A nanobody against L-rhamnose mutarotase, swap by swap

We start with a nanobody of 119 residues that sits across helices, strands and loops of its target, L-rhamnose mutarotase from Bacillales. Every structure and binding effect here is predicted by computation, and none is measured in a laboratory.

The target sequence is: MNATRQTMIRTAKLQPDKVDLYQKLHDGIPDINLKHMREAGIVSLRIFREGLTLFMIVETDSALEVSDRVVARELEERWHRLTGDCFAEFWTDANEIFNFSGT

The starting nanobody is: QVQLVESGGGLVQPGGSLRLSCAASGRSFRTYEMNWVRQPPGKGLEWVSGINPNGNKTTYADSVEGRFTIIRDNDKKMVYLQMTSLKTEDTAVYYCARTSLFTVYLYYEGQGTQVTVSS

Modelled complex:
């Protein structure tokens, strides 16, 4: 059994006046964007907020990627623009400094 | 529409160096992952290197790690690939491509730049 699972953790910061908009955008995320994520092999994507800081945890499984998928580029670009316009600081990758596994 | 324009390719001897440039247009440049992908003669596309939106994480294919460096300048909307210790196997058309985290899909919008490494 091959290890095709990966976890990525990122942080970003919102502009102060964009907190409510960012939440509203995600409350109404279009089904097409969810379909894109599923077909990309995203198993889980969670975004947490404390103050202006976002923490995103993404789990992917490359074995689940649909190789001949079609991406609705204009809708993806729109989503990227609307959410990206809310950031004061863009996604920064976090380094894992400790990992406990109880297996 | 976002356009990516690659440049800086050329003919170089093995062991030489080149720096590729990618000029981006569009206001969402800073939110995308940026990548270099190459197509060797008669072969499919091969991912070379990637860099996250903030620029603090870079990744490389095993075949180029230690020889190539990806760099981005978000203010100028530029991506670079600094190539050193070039080998004949690096001969390819090099493309700059962007990726969205939400799709993990490579968008190719340029014509590429030819790199030829020959002794």
């Amino acid at each position: 059994m091959n290890a095709t699972r990966q976890t990525m953790i990122r942080t970003a910061k919102l502009q102060p006046d964009k907190v409510d908009l960012y939440q509203k955008l995600h409350d109404g995320i279009p089904d097409i964007n969810l379909k894109h994520m599923r077909e990309a092999g995203i198993v889980s994507l969670r975004i947490f907020r404390e103050g202006l800081t976002l923490f995103m945890i993404v789990e992917t499984d490359s074995a689940l990627e649909v190789s001949d998928r079609v991406v609705a580029r204009e809708l993806e670009e729109r989503w990227h623009r609307l959410t990206g316009d809310c950031f004061a600081e863009f996604w920064t990758d976090a380094n894992e400094i400790f990992n406990f596994s109880g297996t | 529409q976002v356009q990516l324009v690659e440049s800086g390719g050329g003919l170089v001897q093995p062991g030489g160096s080149l720096r590729l440039s990618c000029a981006a247009s569009g206001r969402s440049f800073r939110t995308y992952e940026m990548n270099w992908v190459r197509q060797p003669p008669g072969k499919g596309l091969e991912w070379v290197s990637g860099i996250n939106p903030n620029g603090n994480k870079t990744t490389y294919a095993d075949s180029v790690e230690g020889r190539f460096t990806i760099i981005r300048d978000n203010d100028k909307k530029m991506v670079y690939l600094q190539m050193t210790s070039l080998k004949t196997e690096d001969t390819a058309v090099y493309y700059c491509a962007r990726t969205s985290l939400f799709t993990v899909y490579l968008y190719y919008e340029g014509q590429g730049t030819q790199v030829t490494v020959s002794s």

Numbering runs sequentially along each chain, with no antibody scheme. The binder's first loop lies against target H80, R81 and F90, and its second follows W91 to D93. Its third reaches hydrophobic target residues, including M37, L45, M56 and W79.

In trial 1 we make R30V, where the binder's arginine rests on target F90. Computed binding goes down sharply, and the variant cannot be placed reliably on the target. Valine may be too short to cover that ring.

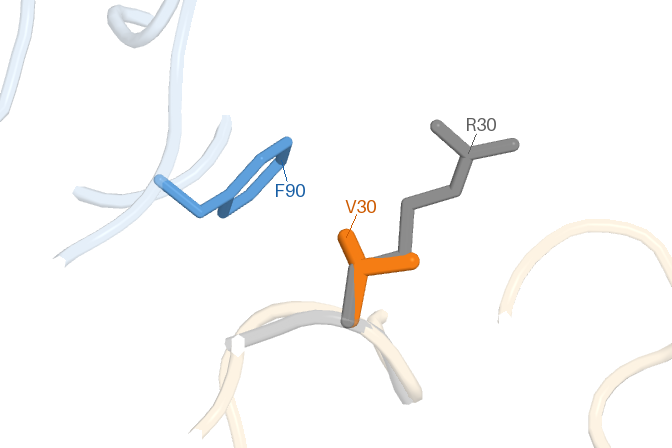
R30V is laid onto the earlier pose beside target F90, with the old side chain gray, the new one orange and target residues blue. Dashes in these pictures mark polar contacts in a single prediction; a bond that most other predictions lack is treated as absent in the text.

Trial 2 is Y105K, at a tyrosine touching target V71. Computed binding goes up, and this becomes the baseline, the design we build on and compare with. Lysine keeps the V71 contact and hydrogen-bonds to the backbone of target R69, which may help, although binder S100 and Y107 lose hydrogen bonds to target E76.

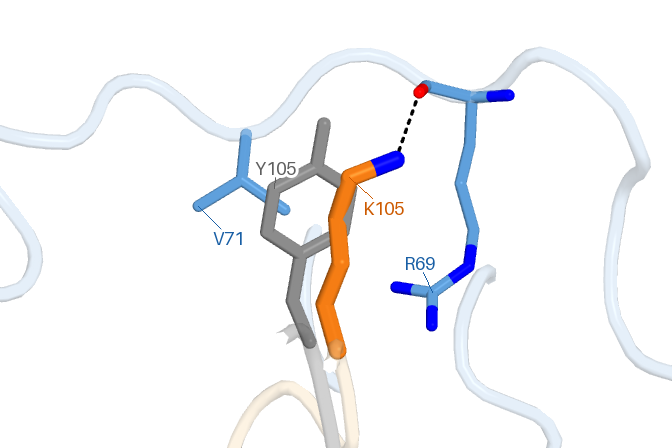
Y105K is shown with target R69 and V71.

Trial 3, S28T, changes a serine that only grazes target E77, H80 and R81. Computed binding goes up a great deal, and we keep the swap. Threonine nestles against all three and hydrogen-bonds to E77, as binder Y32 now does too. Its extra methyl group probably fills space and steadies the hydroxyl.

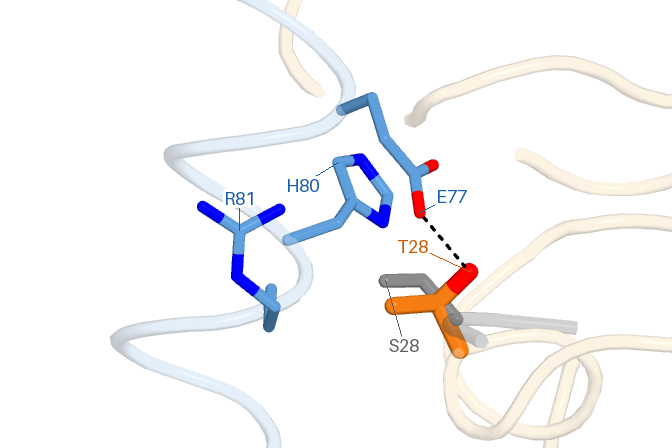
S28T appears beside target E77, H80 and R81.

For trial 4, take R27W. The arginine lies along target R81, despite their like charges, and forms a salt bridge with target D85. Computed binding goes down steeply. Tryptophan touches target E77 instead, and binder T28 loses some packing, so the bulky ring seems to unsettle its neighbor too.

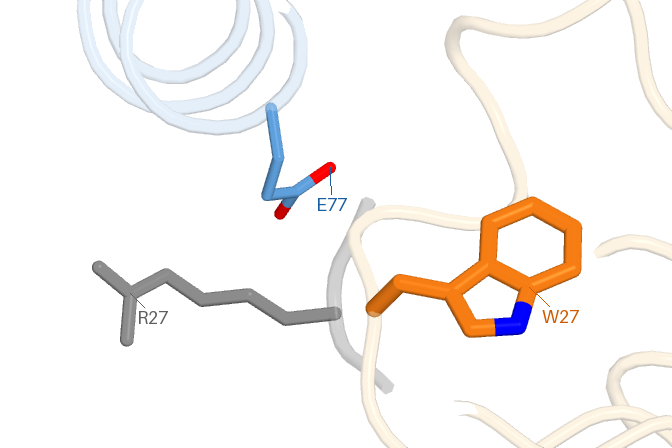
R27W is shown near target E77, with the old binder laid onto the new pose.

Trial 5 pairs T28R with R30W. The threonine contacts target E77, H80 and R81, and the arginine covers target F90. Here computed binding goes down by a wide margin. W30 still meets F90, while R28 gives up the E77 hydrogen bond and takes over target R81 and D85 from binder R27. That competition may be costly, but we cannot separate the two swaps.

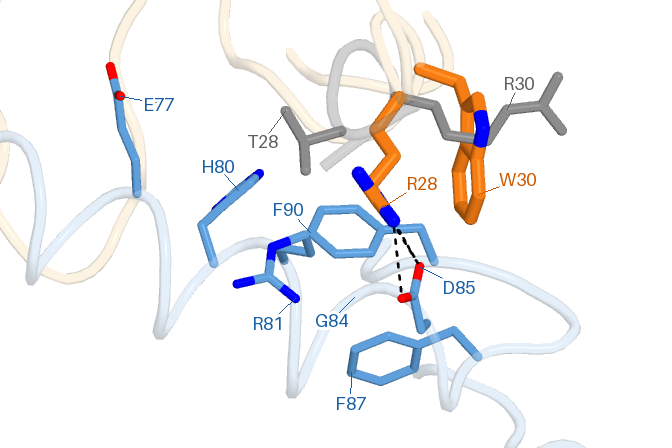
T28R and R30W are drawn with target residues including E77, R81, D85 and F90.

Trial 6 combines N54A and L101Y. The asparagine hydrogen-bonds to target T92 and, backbone to backbone, to W91, while the leucine touches target M8 and M56. Computed binding goes up, so both swaps join the baseline. Alanine keeps the backbone bond but loses the one to T92. Tyrosine fits against target L45, M56 and H80 and hydrogen-bonds to W79. A ring with a polar tip plausibly suits this pocket, though neither swap is tested alone.

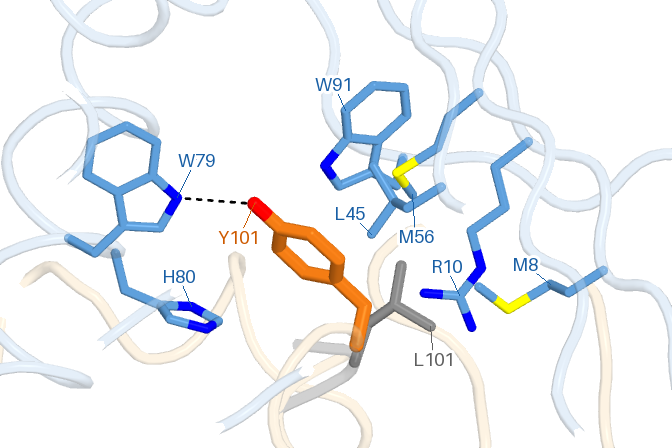
L101Y is shown among target residues including L45, M56, W79 and H80.

In trial 7, R27K replaces the arginine that meets target R81 and D85. Computed binding holds about level, and the baseline keeps arginine. Lysine still lies along R81 without the salt bridge, suggesting that the bridge is dispensable.

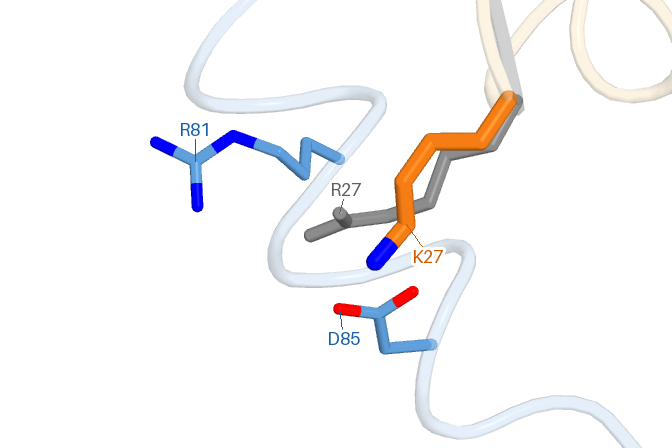
R27K appears with target R81 and D85.

Trial 8 is S100Y, at a serine that sits against target E76 and H80 and hydrogen-bonds to the histidine. Computed binding goes down. Tyrosine touches target V71 and E76, leaving H80, and binder Y101 shifts away from target L45, M56 and W79. The larger side chain probably displaces the loop.

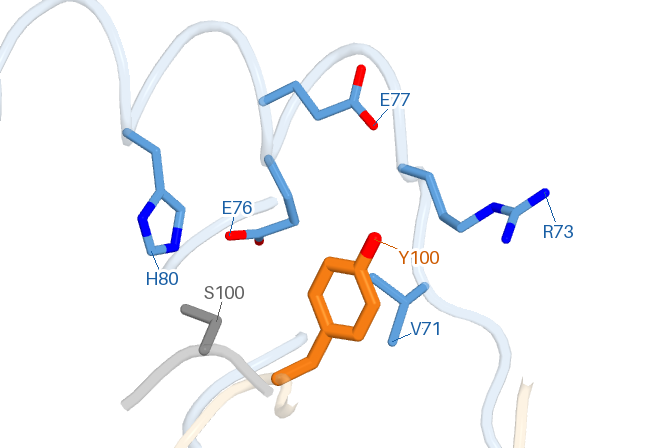
S100Y is drawn with target residues including V71, E76 and H80.

With trial 9, K105Y, we restore the starting residue where lysine now touches target R69 and V71. The effect is that computed binding goes down. Tyrosine touches both as well, but binder E33 and Y101 lose packing against target R10 and H80, respectively. The local contacts do not explain the preference for lysine, especially beside a positive arginine.

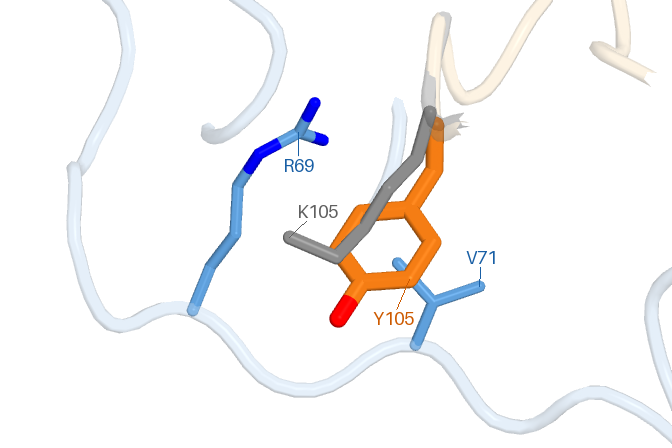
K105Y is shown beside target R69 and V71.

Trial 10, R27G, concerns the arginine on target R81 and D85 again. This time computed binding goes down. Glycine loses both contacts and only brushes target E77. Taken with tryptophan and lysine, this suggests the position suits a long, flexible side chain that can lie along R81.

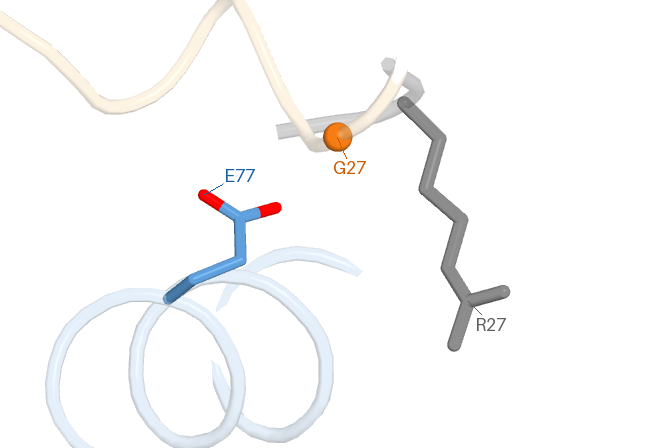
R27G appears near target E77, with the old binder laid onto the new pose.

Trial 11 makes S100Q, at the serine between target E76 and H80. Computed binding goes a long way down. Glutamine keeps only E76, and binder Y101 again loses target L45, M56 and W79. Being polar is apparently not enough here.

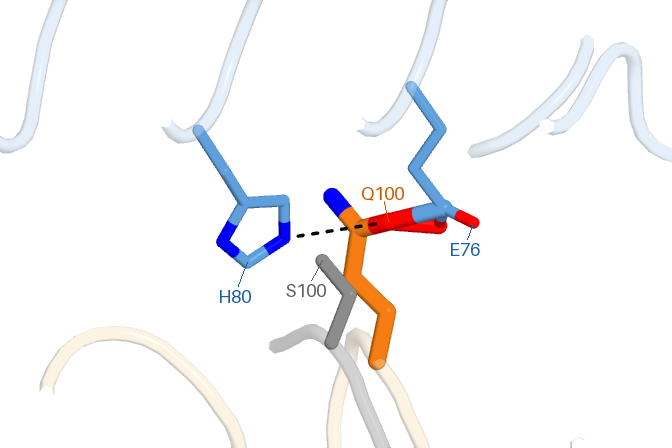
S100Q is shown with target E76 and H80.

Trial 12 brings Y32L and N56K together. The tyrosine hydrogen-bonds to target E77 and leans on H80, and the asparagine bonds to the backbone of target D93. Computed binding goes down heavily. Leucine retains only H80, lysine finds no lasting partner, and binder T28 lets go of E77. The lost hydrogen bonds are a likely cause, with each swap's share unknown.

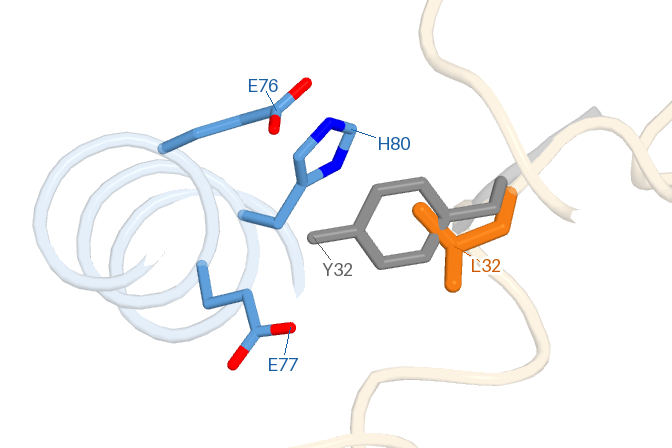
Y32L is drawn beside target E76, E77 and H80.

In trial 13 we try S100D, again at the serine bonded to target H80. Computed binding goes down sharply. Aspartate gains a salt bridge with target R73 but puts its negative charge beside target E76, and binder T28 and Y32 lose their bonds to target E77. Repulsion may contribute, although what all three replacements share is the loss of H80.

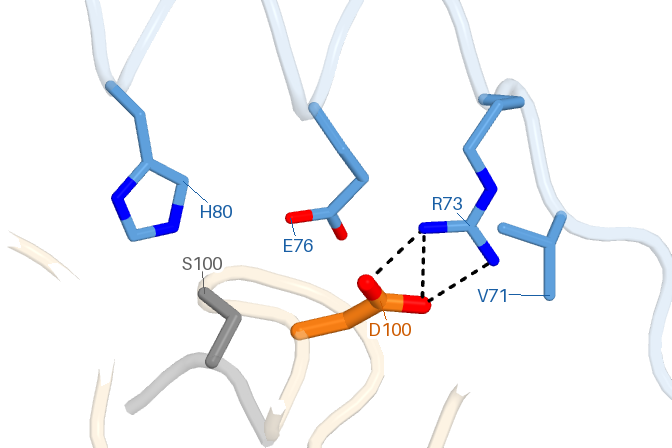
S100D appears among target V71, R73, E76 and H80.

Trial 14 is F102R, where the ring contacts target N33, M37, E76 and W79. With this swap, computed binding goes down. Arginine holds only M37 and W79, and binder S100 loses its packing. A charged group probably suits this largely hydrophobic spot less well.

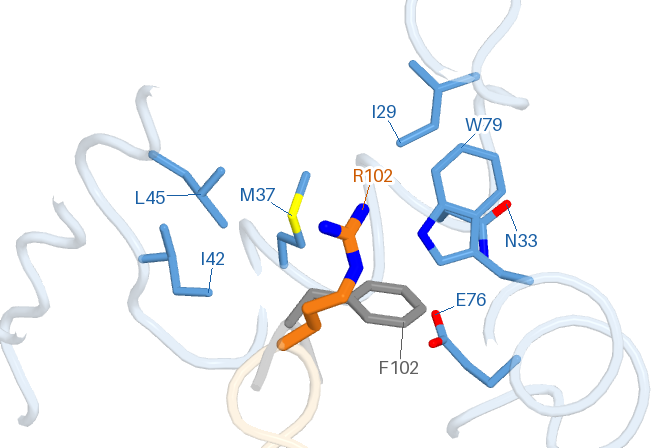
F102R is shown with target residues including N33, M37, E76 and W79.

Trial 15, T103G, changes a threonine that touches target H36, V71 and E76, hydrogen-bonding to E76 and, through its own backbone, to target R69. Computed binding goes down greatly. Glycine makes no stable contact, and binder S100 and Y101 also lose some of theirs. The threonine likely both grips the target and braces the loop.

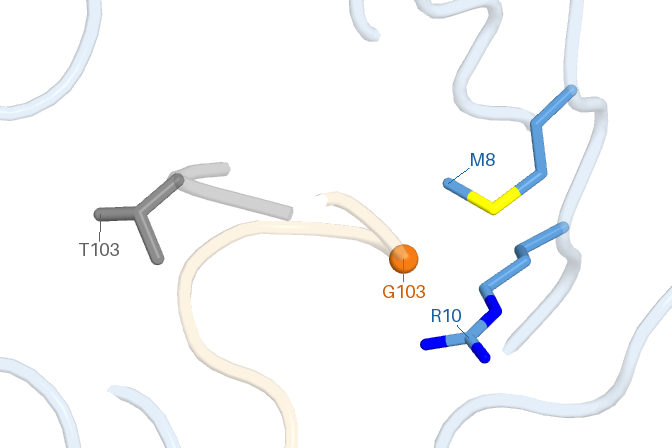
T103G is drawn with target M8 and R10, with the old binder laid onto the new pose.

For trial 16, P53F replaces a proline that hardly reaches target R10 and W91. Computed binding is essentially unchanged, and the baseline stands. Phenylalanine presses against target R10, F90 and W91, but binder E33 loses its salt bridge to R10 and binder A54 its backbone bond to W91. Gains and losses seem to cancel.

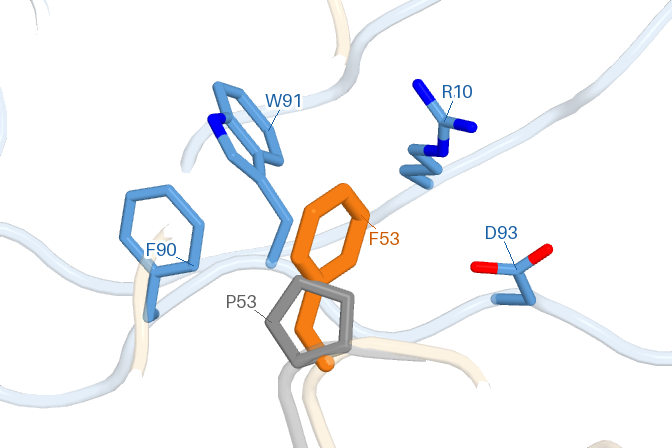
P53F appears beside target R10, F90, W91 and D93.

Trial 17 joins T31I with T103G. Binder T31 hydrogen-bonds to target H80 and touches F90, while binder T103 holds target H36, R69, V71 and E76. Computed binding goes down steeply, and no dependable bound arrangement emerges. Since T103G is very costly alone, we cannot tell what isoleucine contributes.

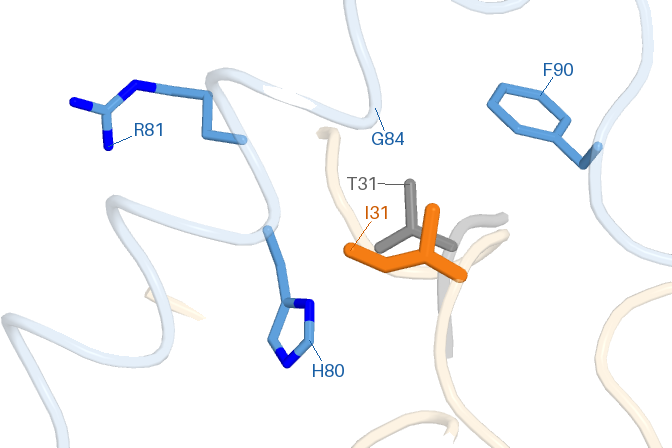
T31I is shown with target H80, R81, G84 and F90.

The best design overall is therefore the one from trial 6, carrying S28T, N54A, L101Y and Y105K. Its computed binding is far above that of the start, and its interface is predicted with confidence.

Its sequence is: QVQLVESGGGLVQPGGSLRLSCAASGRTFRTYEMNWVRQPPGKGLEWVSGINPAGNKTTYADSVEGRFTIIRDNDKKMVYLQMTSLKTEDTAVYYCARTSYFTVKLYYEGQGTQVTVSS

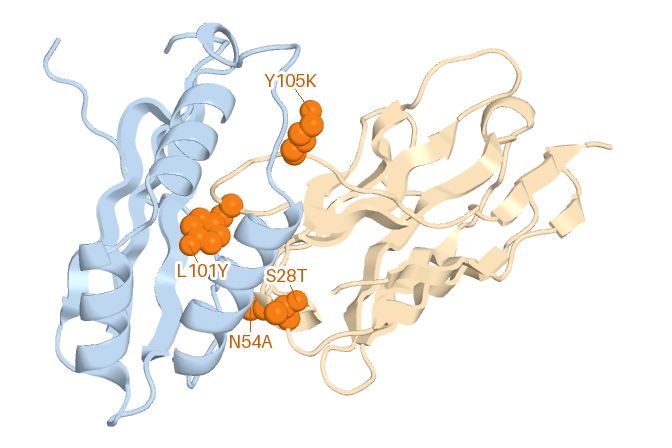
The whole final complex has the target in pale blue and the binder in pale orange, with side chains that differ from the start as orange spheres.

So what does this target want? In the binder's first loop, the predictions favor arginine or lysine at 27 along target R81, threonine at 28 against target E77, H80 and R81, and arginine at 30 over target F90. Binder T31 and Y32 add hydrogen bonds, though they are changed only in paired swaps. The second loop tolerates proline or phenylalanine at 53.

In the third loop, the predictions favor a small serine at 100 bonded to target H80, phenylalanine at 102 against target M37 and W79, threonine at 103 against target E76, and lysine over tyrosine at 105. Tyrosine at 101, reaching target W79, is favored in company with alanine at 54. They argue against tryptophan or glycine at 27, valine at 30, larger or acidic side chains at 100, arginine at 102, and stripping the side chain from 103.